Biochemist: Which surface of the target does this nanobody cover? The target is bacterial small ribosomal subunit protein uS8.

Target sequence: MSMQDPIADMLTRIRNAQQVGKTSVTMPSSKLKKSIAGVLKEEGYVGEFSVNDAAKAELTVELKYFEGKPVIAELDRVSRPGLRSYVGKDELPSVRGGLGIAIVSTSKGVMTDRAARAAGVGGEILCTVF

Starting nanobody: EVQLVESGGGLVQPGGSLRLSCAASGFSDFGKSIIHWVRRAPGKGEELVARLMIGLGSTYYADSVKGRFTISADISKNTAYLQMNSLRVEDTAVYYCARLSFDDLHSPDYDDKIHWGQGTLVTVSS

Computed backbone of the complex, before any changes:
């Protein structure tokens, strides 16, 4: 269990669930994970997500498939506790010529590379998605 | 020799409308296409404007264009469209279409299978 990097754990749970064709994936909830799920949903990579009202709240994310294959093709952790990746607004990456996204934690919130560039902020690159 | 050709760009006043077309040729399974419209404004990076997974009918729109732009396709004509209504000055950009077959999405060499058009210029000014 990778308790030192909860975001890496989130991404691994999503990848593993997709490999076996699960309709959803569940993990311990956090504000950062909810923000990431929100970006993924708005970008069309996942379906709905929800958090239960339990004392140890859990986040559940619906997964998307077409003809039995996941809609998400790549889901890669970039910044991690032993090797953080921070960039300025002018160094924000473009994933696959703009077809994918980088999810960036900024002073203005968690957003895509496109939204961060439009807001004029840089931040920590959490992951890339395609 | 897959080719994508965008058309329909031009000069339009704020509040106006344009319909962009992306005509595809050189392949036979347009119904499995994932079609993207990406725009690039001068001095700015790429923005994914809309995406259509034709086989699923699934659409995505950037927040900046929701309610104003509509992506669609006519499989019989191998053509995708971007209907742009209520245009604003900030919509000024070169608009590109890109296509990837869903069959290729999980292939290790899928970068070689993404096809881009040459772009069409949209200018919104009063």
């Amino acid at each position: 269990m990778s308790m030192q990097d909860p975001i890496a754990d989130m991404l691994t749970r999503i990848r593993n669930a997709q490999q076996v064709g699960k309709t959803s994936v569940t993990m311990p909830s956090s504000k950062l994970k909810k923000s990431i799920a929100g970006v993924l949903k708005e970008e069309g990579y996942v379906g709905e997500f929800s958090v239960n009202d339990a004392a140890k709240a859990e986040l559940t994310v619906e997964l998307k498939y077409f003809e039995g294959k996941p809609v998400i093709a790549e889901l890669d952790r970039v910044s991690r506790p032993g090797l953080r990746s921070y960039v300025g607004k002018d160094e924000l990456p473009s994933v696959r010529g703009g077809l994918g996204i980088a999810i960036v934690s900024t002073s203005k919130g968690v957003m895509t590379d496109r939204a961060a560039r439009a807001a004029g902020v840089g931040g920590e690159i959490l992951c890339t998605v395609f | 020799e897959v080719q994508l050709v965008e058309s329909g760009g031009g000069l339009v006043q704020p509040g106006g409308s344009l319909r962009l077309s992306c005509a595809a040729s050189g392949f036979s399974d347009f119904g499995k296409s994932i079609i993207h419209w990406v725009r690039r404004a001068p001095g700015k990076g790429e923005e994914l404007v809309a995406r259509l997974m034709i086989g699923l009918g699934s659409t995505y729109y950037a927040d900046s264009v929701k309610g104003r732009f509509t992506i669609s396709a006519d499989i019989s004509k191998n053509t995708a469209y971007l209907q742009m209504n209520s245009l604003r000055v900030e919509d000024t950009a070169v608009y590109y279409c890109a296509r990837l077959s869903f069959d290729d999405l999980h292939s290790p060499d899928y970068d070689d299978k993404i096809h881009w058009g040459q772009g069409t210029l949209v200018t919104v000014s009063s």

Structural biologist: It covers a patch made mostly of loops. The target's Phe66, Val71, Ala73, Leu99 and Phe130 offer hydrophobic surface, alongside its charged Glu43, Glu74, Arg96 and Arg114. Numbering runs sequentially along each chain, without an antibody scheme. All structures and outcomes here are computed predictions, untested by experiment.

Biochemist: What does Met53→Arg do in the binder's CDR2?

Structural biologist: It comes out ahead in the prediction and becomes the current lead. Arginine keeps methionine's contact with the target's Val71 and adds a hydrogen bond to its Gly44 backbone. A long, greasy stem with a polar tip plausibly serves both purposes.

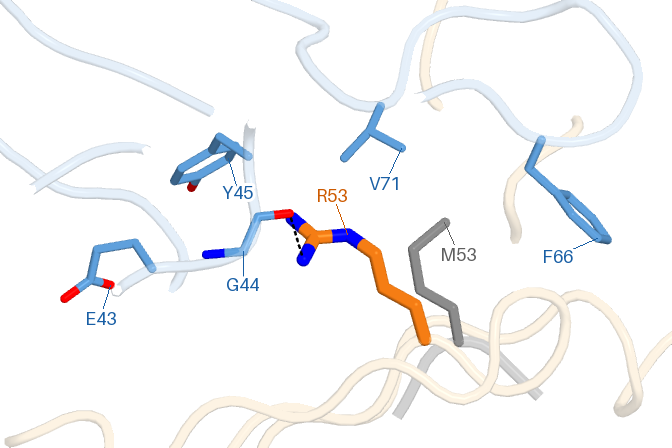
Met53→Arg near target Gly44 and Val71, with the old side chain gray, the new one orange and target residues blue. These views use one predicted model apiece and draw its polar contacts as dashes; the description keeps to bonds found in a majority of the models.

Biochemist: And Arg53→Thr?

Structural biologist: That mutant is predicted to bind worse, so arginine stays. It has no reliable placement on the target, and threonine is probably too short to span the target's Gly44 and Val71.

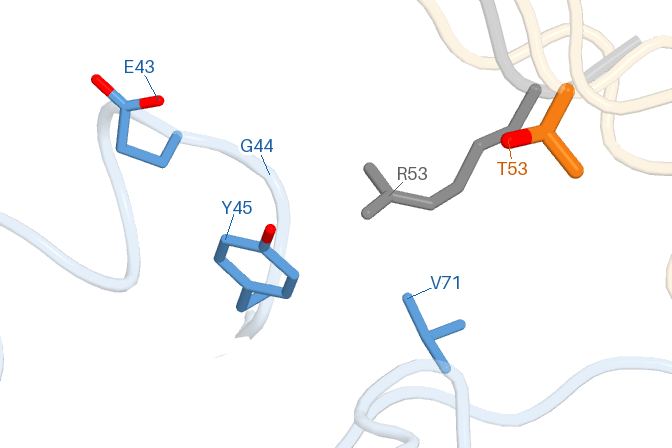
Arg53→Thr beside target Gly44 and Val71.

Biochemist: How does His106→Leu fare in CDR3?

Structural biologist: It falls far behind in the prediction. Histidine lies against the target's Lys69, Pro70 and Ala73 and hydrogen-bonds to the Pro70 backbone. Leucine's side chain cannot make that bond, which may matter, though this mutant's pose is uncertain.

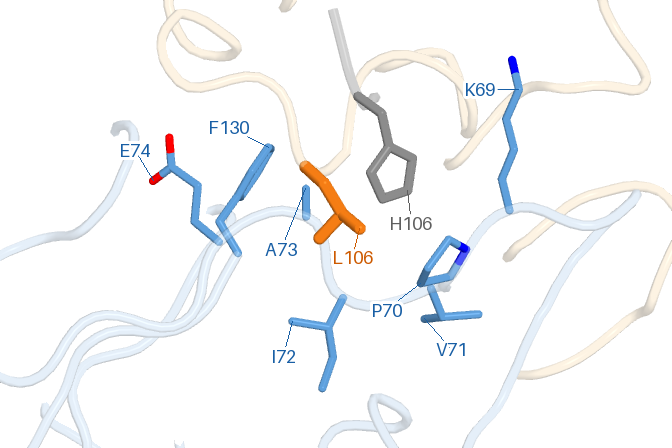
His106→Leu laid onto the earlier design's pose, near target Lys69, Pro70 and Ala73.

Biochemist: What about Phe102→Trp in the same loop?

Structural biologist: Predicted binding is better, and this becomes the current lead. Both rings rest on the target's Phe66 and Val71, but the broader indole may cover them more fully. Elsewhere, binder Asp103 gains a salt bridge to target Lys69, while binder Tyr60 loses its packing against target Arg114.

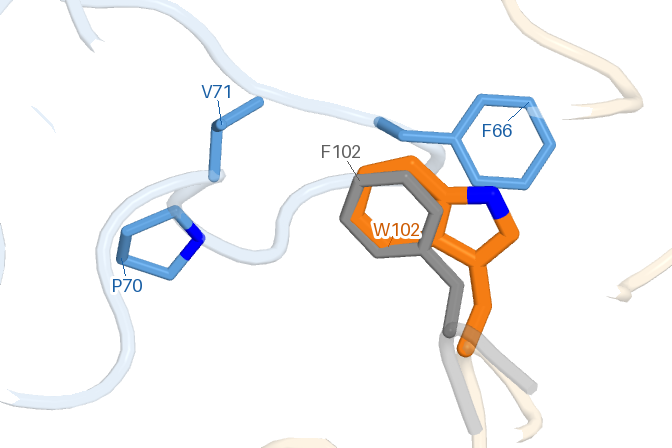
Phe102→Trp with target Phe66, Pro70 and Val71.

Biochemist: What happens with His106→Trp?

Structural biologist: It is predicted to bind much worse, and no dependable complex emerges. The bulky indole may not fit where histidine meets the target's Pro70 backbone.

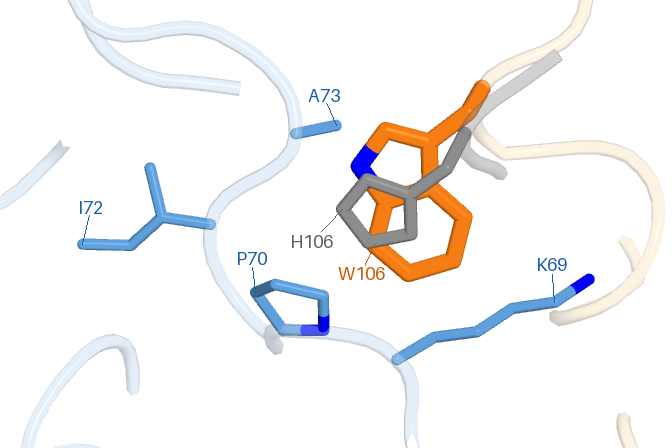
His106→Trp near target Lys69, Pro70 and Ala73.

Biochemist: And His106→Tyr?

Structural biologist: This comes out behind in the prediction. Tyrosine keeps histidine's contacts and adds a hydrogen bond to the target's Ile72 backbone, and binder Lys66 pairs with target Glu42. However, binder Arg53 loses its bond to target Gly44, and packing against target Gly97 and Arg96 is reduced. Accommodating the larger ring may cost more elsewhere than it gains locally.

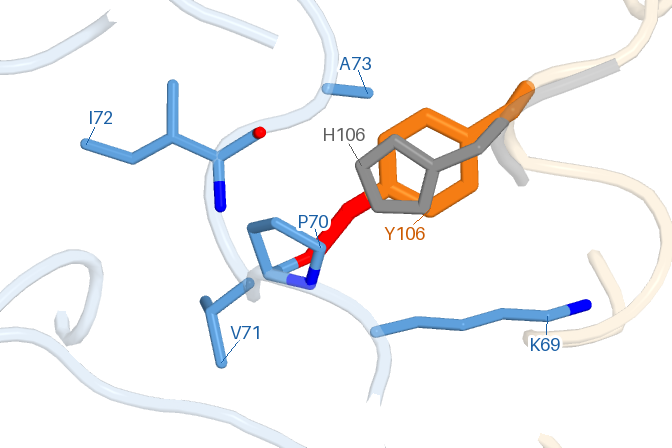
His106→Tyr beside target Pro70, Ile72 and Ala73.

Biochemist: Back in CDR2, what does Leu56→Phe do?

Structural biologist: The prediction puts it far behind. Either side chain touches the target's Phe66, so the contacts don't explain the drop.

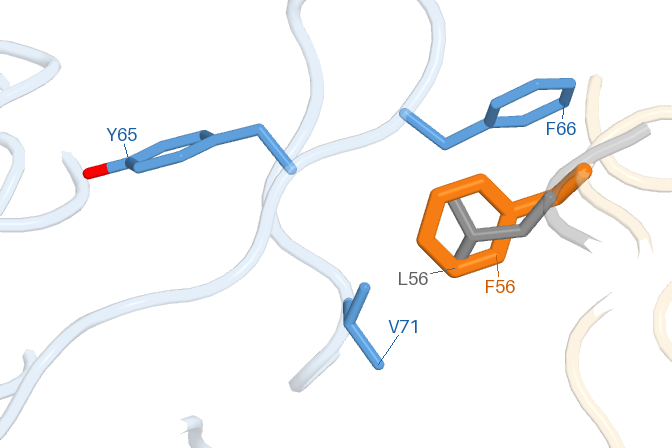
Leu56→Phe with target Tyr65, Phe66 and Val71.

Biochemist: And next door, Gly55→Pro?

Structural biologist: It is expected to bind worse. Glycine only grazes the target's Phe66, whereas proline sits against it, and binder Trp102 gains contact with target Lys69 and a bond to the Phe66 backbone. Proline's rigidity may strain the loop enough to outweigh these additions.

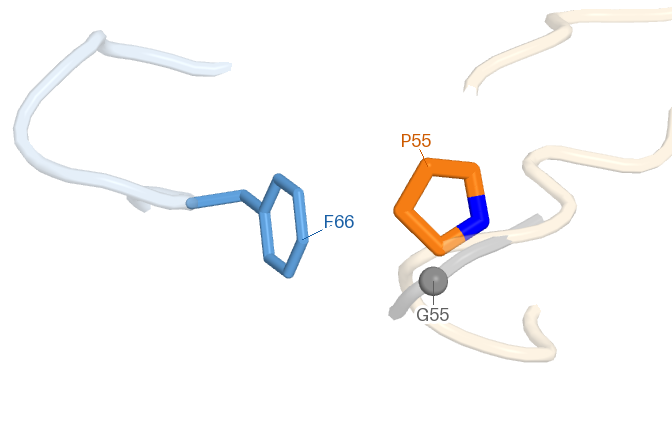
Gly55→Pro beside target Phe66.

Biochemist: How about Asp103→Tyr in CDR3?

Structural biologist: Predicted binding is much worse, with no trustworthy pose. Aspartate sits near the like-charged target Glu67 but forms a salt bridge with target Lys69. Tyrosine removes the charge and adds bulk, and either could be responsible.

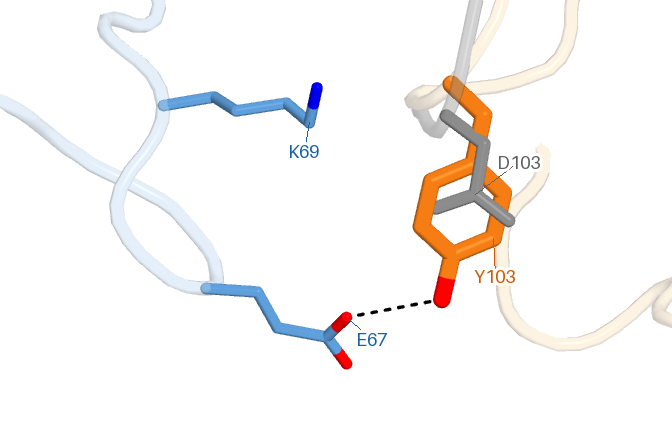
Asp103→Tyr near target Glu67 and Lys69.

Biochemist: What comes of Leu105→Arg?

Structural biologist: It lands far behind in the prediction and cannot be placed reliably. Leucine nestles against the target's Ala73, a nonpolar spot that probably suits a long, charged side chain poorly.

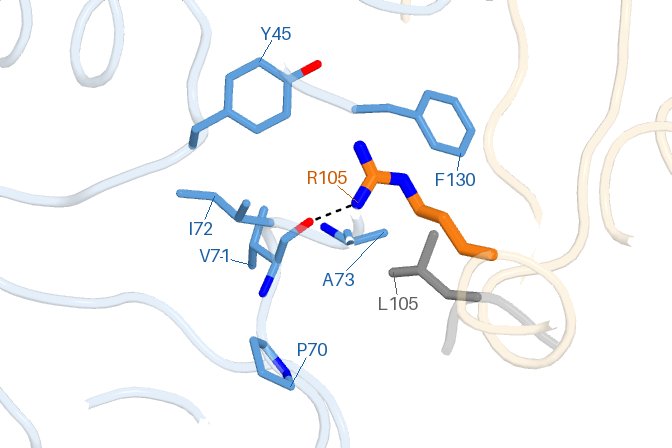
Leu105→Arg with target Val71, Ala73 and Phe130.

Biochemist: And Leu100→Ile, also in CDR3?

Structural biologist: That mutant is predicted to bind much better and becomes the current lead. Leucine touches the target's Phe130, while isoleucine has no persistent target contact. Instead, binder Ile114 now reaches Phe130, and binder Asp103 is no longer close to target Glu67. The benefit seems indirect, perhaps because isoleucine's branching near the backbone changes how the loop settles.

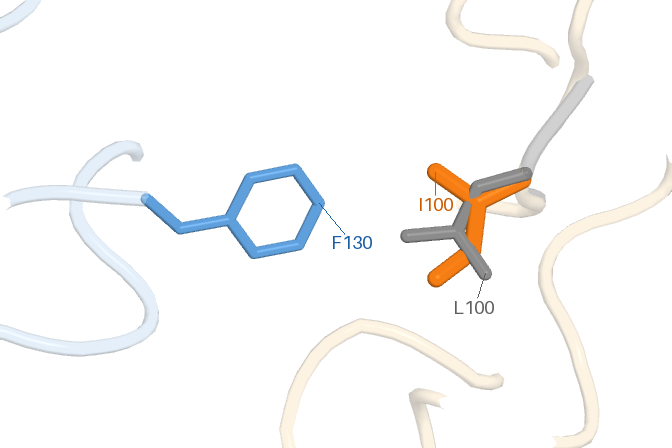
Leu100→Ile near target Phe130.

Biochemist: What does Leu105→Ile do?

Structural biologist: It comes out far behind in the prediction. In the current lead, leucine meets both Ala73 and Phe130 of the target, but isoleucine reaches only Ala73. The two are similarly hydrophobic, so shape is the likelier cause.

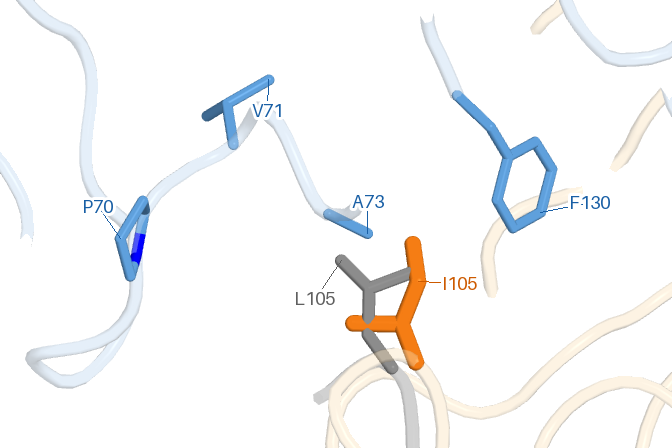
Leu105→Ile beside target Ala73 and Phe130.

Biochemist: Further along CDR3, how does Ile114→Phe fare?

Structural biologist: Much worse binding is predicted, and the pose is uncertain. Isoleucine contacts the target's Leu99 and Phe130, where a rigid aromatic ring may lack room.

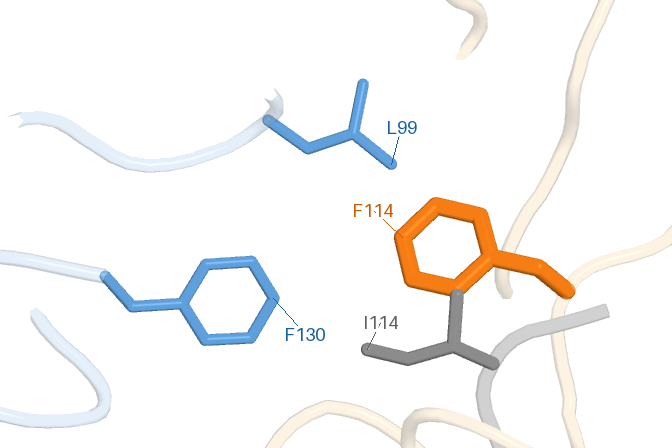
Ile114→Phe with target Leu99 and Phe130.

Biochemist: What about Arg51→Ser in CDR2?

Structural biologist: The prediction leaves it far behind, without a well-defined complex. Arginine donates a hydrogen bond to the target's Glu43 backbone, and serine is probably too short to replace it.

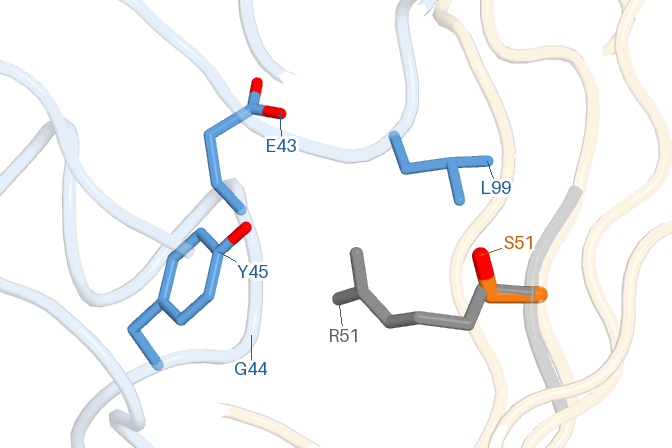
Arg51→Ser laid onto the earlier design's pose, near target Glu43, Gly44 and Tyr45.

Biochemist: And Leu105→Val?

Structural biologist: It is predicted to bind far worse. Valine still touches the target's Ala73 and Phe130, but among other shifts, binder Ile114 loses Phe130 and binder Asp103 again lies near target Glu67. The loop may have to rearrange to bring the shorter side chain into contact.

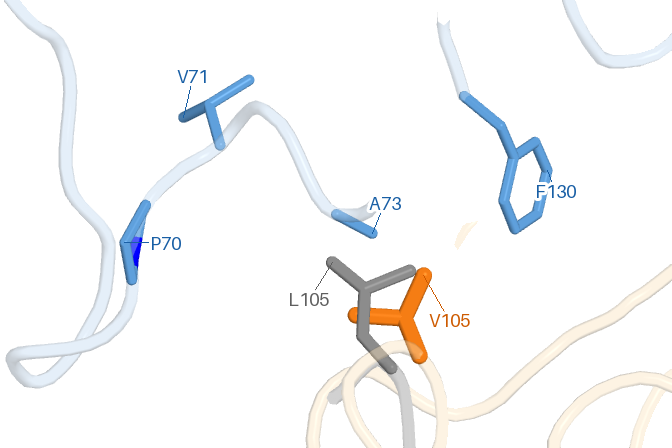
Leu105→Val beside target Ala73 and Phe130.

Biochemist: How does His106→Tyr do now that the binder carries Ile100?

Structural biologist: Here it comes out far behind in the prediction. Tyrosine keeps histidine's contacts with target Pro70 and Ala73, including the backbone bond, and adds target Lys69. However, binder Ile114 loses target Phe130, again suggesting that the larger ring disturbs other parts of the interface.

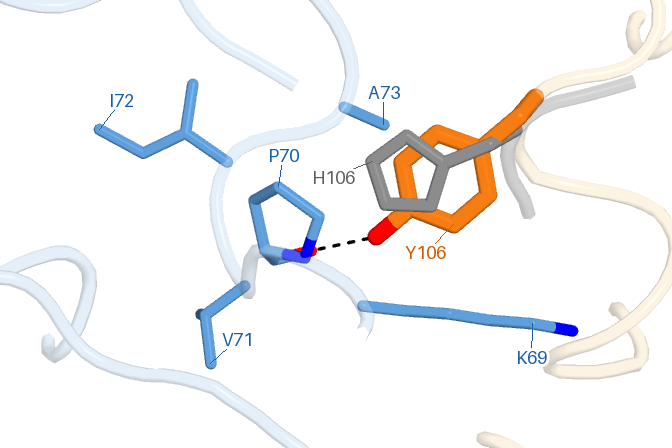
His106→Tyr with target Lys69, Pro70 and Ala73.

Biochemist: What happens with Gly55→Tyr?

Structural biologist: Computed binding is much worse. Tyrosine makes fuller contact with the target's Phe66 and other contacts appear, but binder Asp103 returns to the vicinity of target Glu67. As with proline, the loop may miss glycine's small size or backbone freedom.

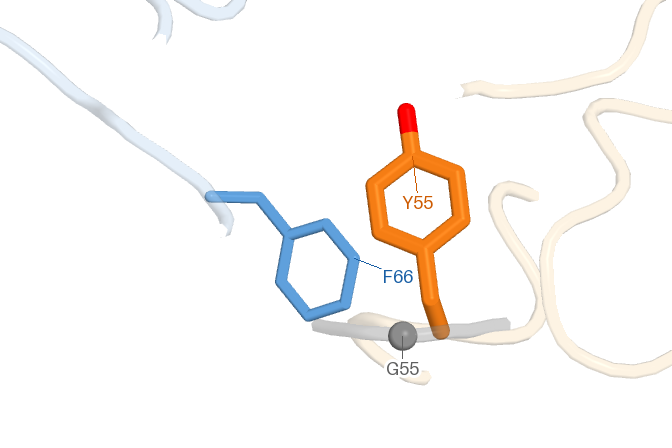
Gly55→Tyr near target Phe66.

Biochemist: And the reversion Trp102→Phe?

Structural biologist: It falls far behind in the prediction. Phenylalanine still meets the target's Phe66 and Val71, and binder Arg51 even gains a salt bridge to target Glu43. The contacts alone don't explain the loss, though it agrees with the earlier preference for the broader ring.

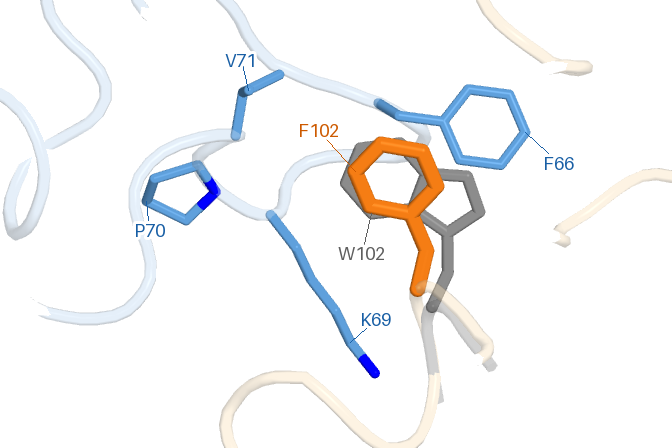
Trp102→Phe beside target Phe66 and Val71.

Biochemist: Which design is best overall?

Structural biologist: The one carrying Met53→Arg, Phe102→Trp and Leu100→Ile. It is predicted to bind much better than the starting nanobody, and its interface is modelled with confidence.

Final sequence: EVQLVESGGGLVQPGGSLRLSCAASGFSDFGKSIIHWVRRAPGKGEELVARLRIGLGSTYYADSVKGRFTISADISKNTAYLQMNSLRVEDTAVYYCARISWDDLHSPDYDDKIHWGQGTLVTVSS

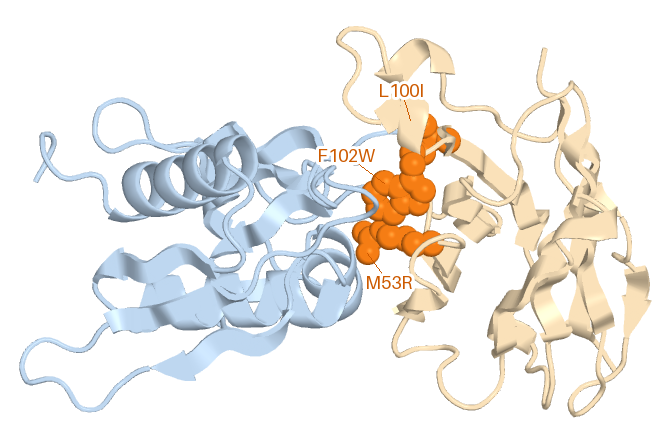
The whole final complex, with the target pale blue, the binder pale orange and the side chains that differ from the start as orange spheres.

Biochemist: So what does this target want from a binder?

Structural biologist: The predictions favor closely fitted hydrophobic side chains. Binder Trp102 and Leu56 cover target Phe66, binder Leu105 meets target Ala73 and Phe130, and binder Ile114 spans target Leu99 and Phe130, apparently helped by isoleucine at binder position 100. They also favor side chains that bond to the target's backbone: binder Arg51, Arg53 and His106 reach target Glu43, Gly44 and Pro70, respectively.

Other modelled contacts go untested by mutation. Binder Tyr60 bonds to target Glu43 and Arg114, binder Tyr110 and Asp111 engage target Arg96, and binder His36, Ala98 and Trp116 gather around target Leu99.

On the binder, the predictions argue against replacing Gly55, His106 or Leu105, shortening Arg51 or Arg53, and putting aromatic rings at 56, 103 or 114. An added local contact is best judged by what happens across the whole interface.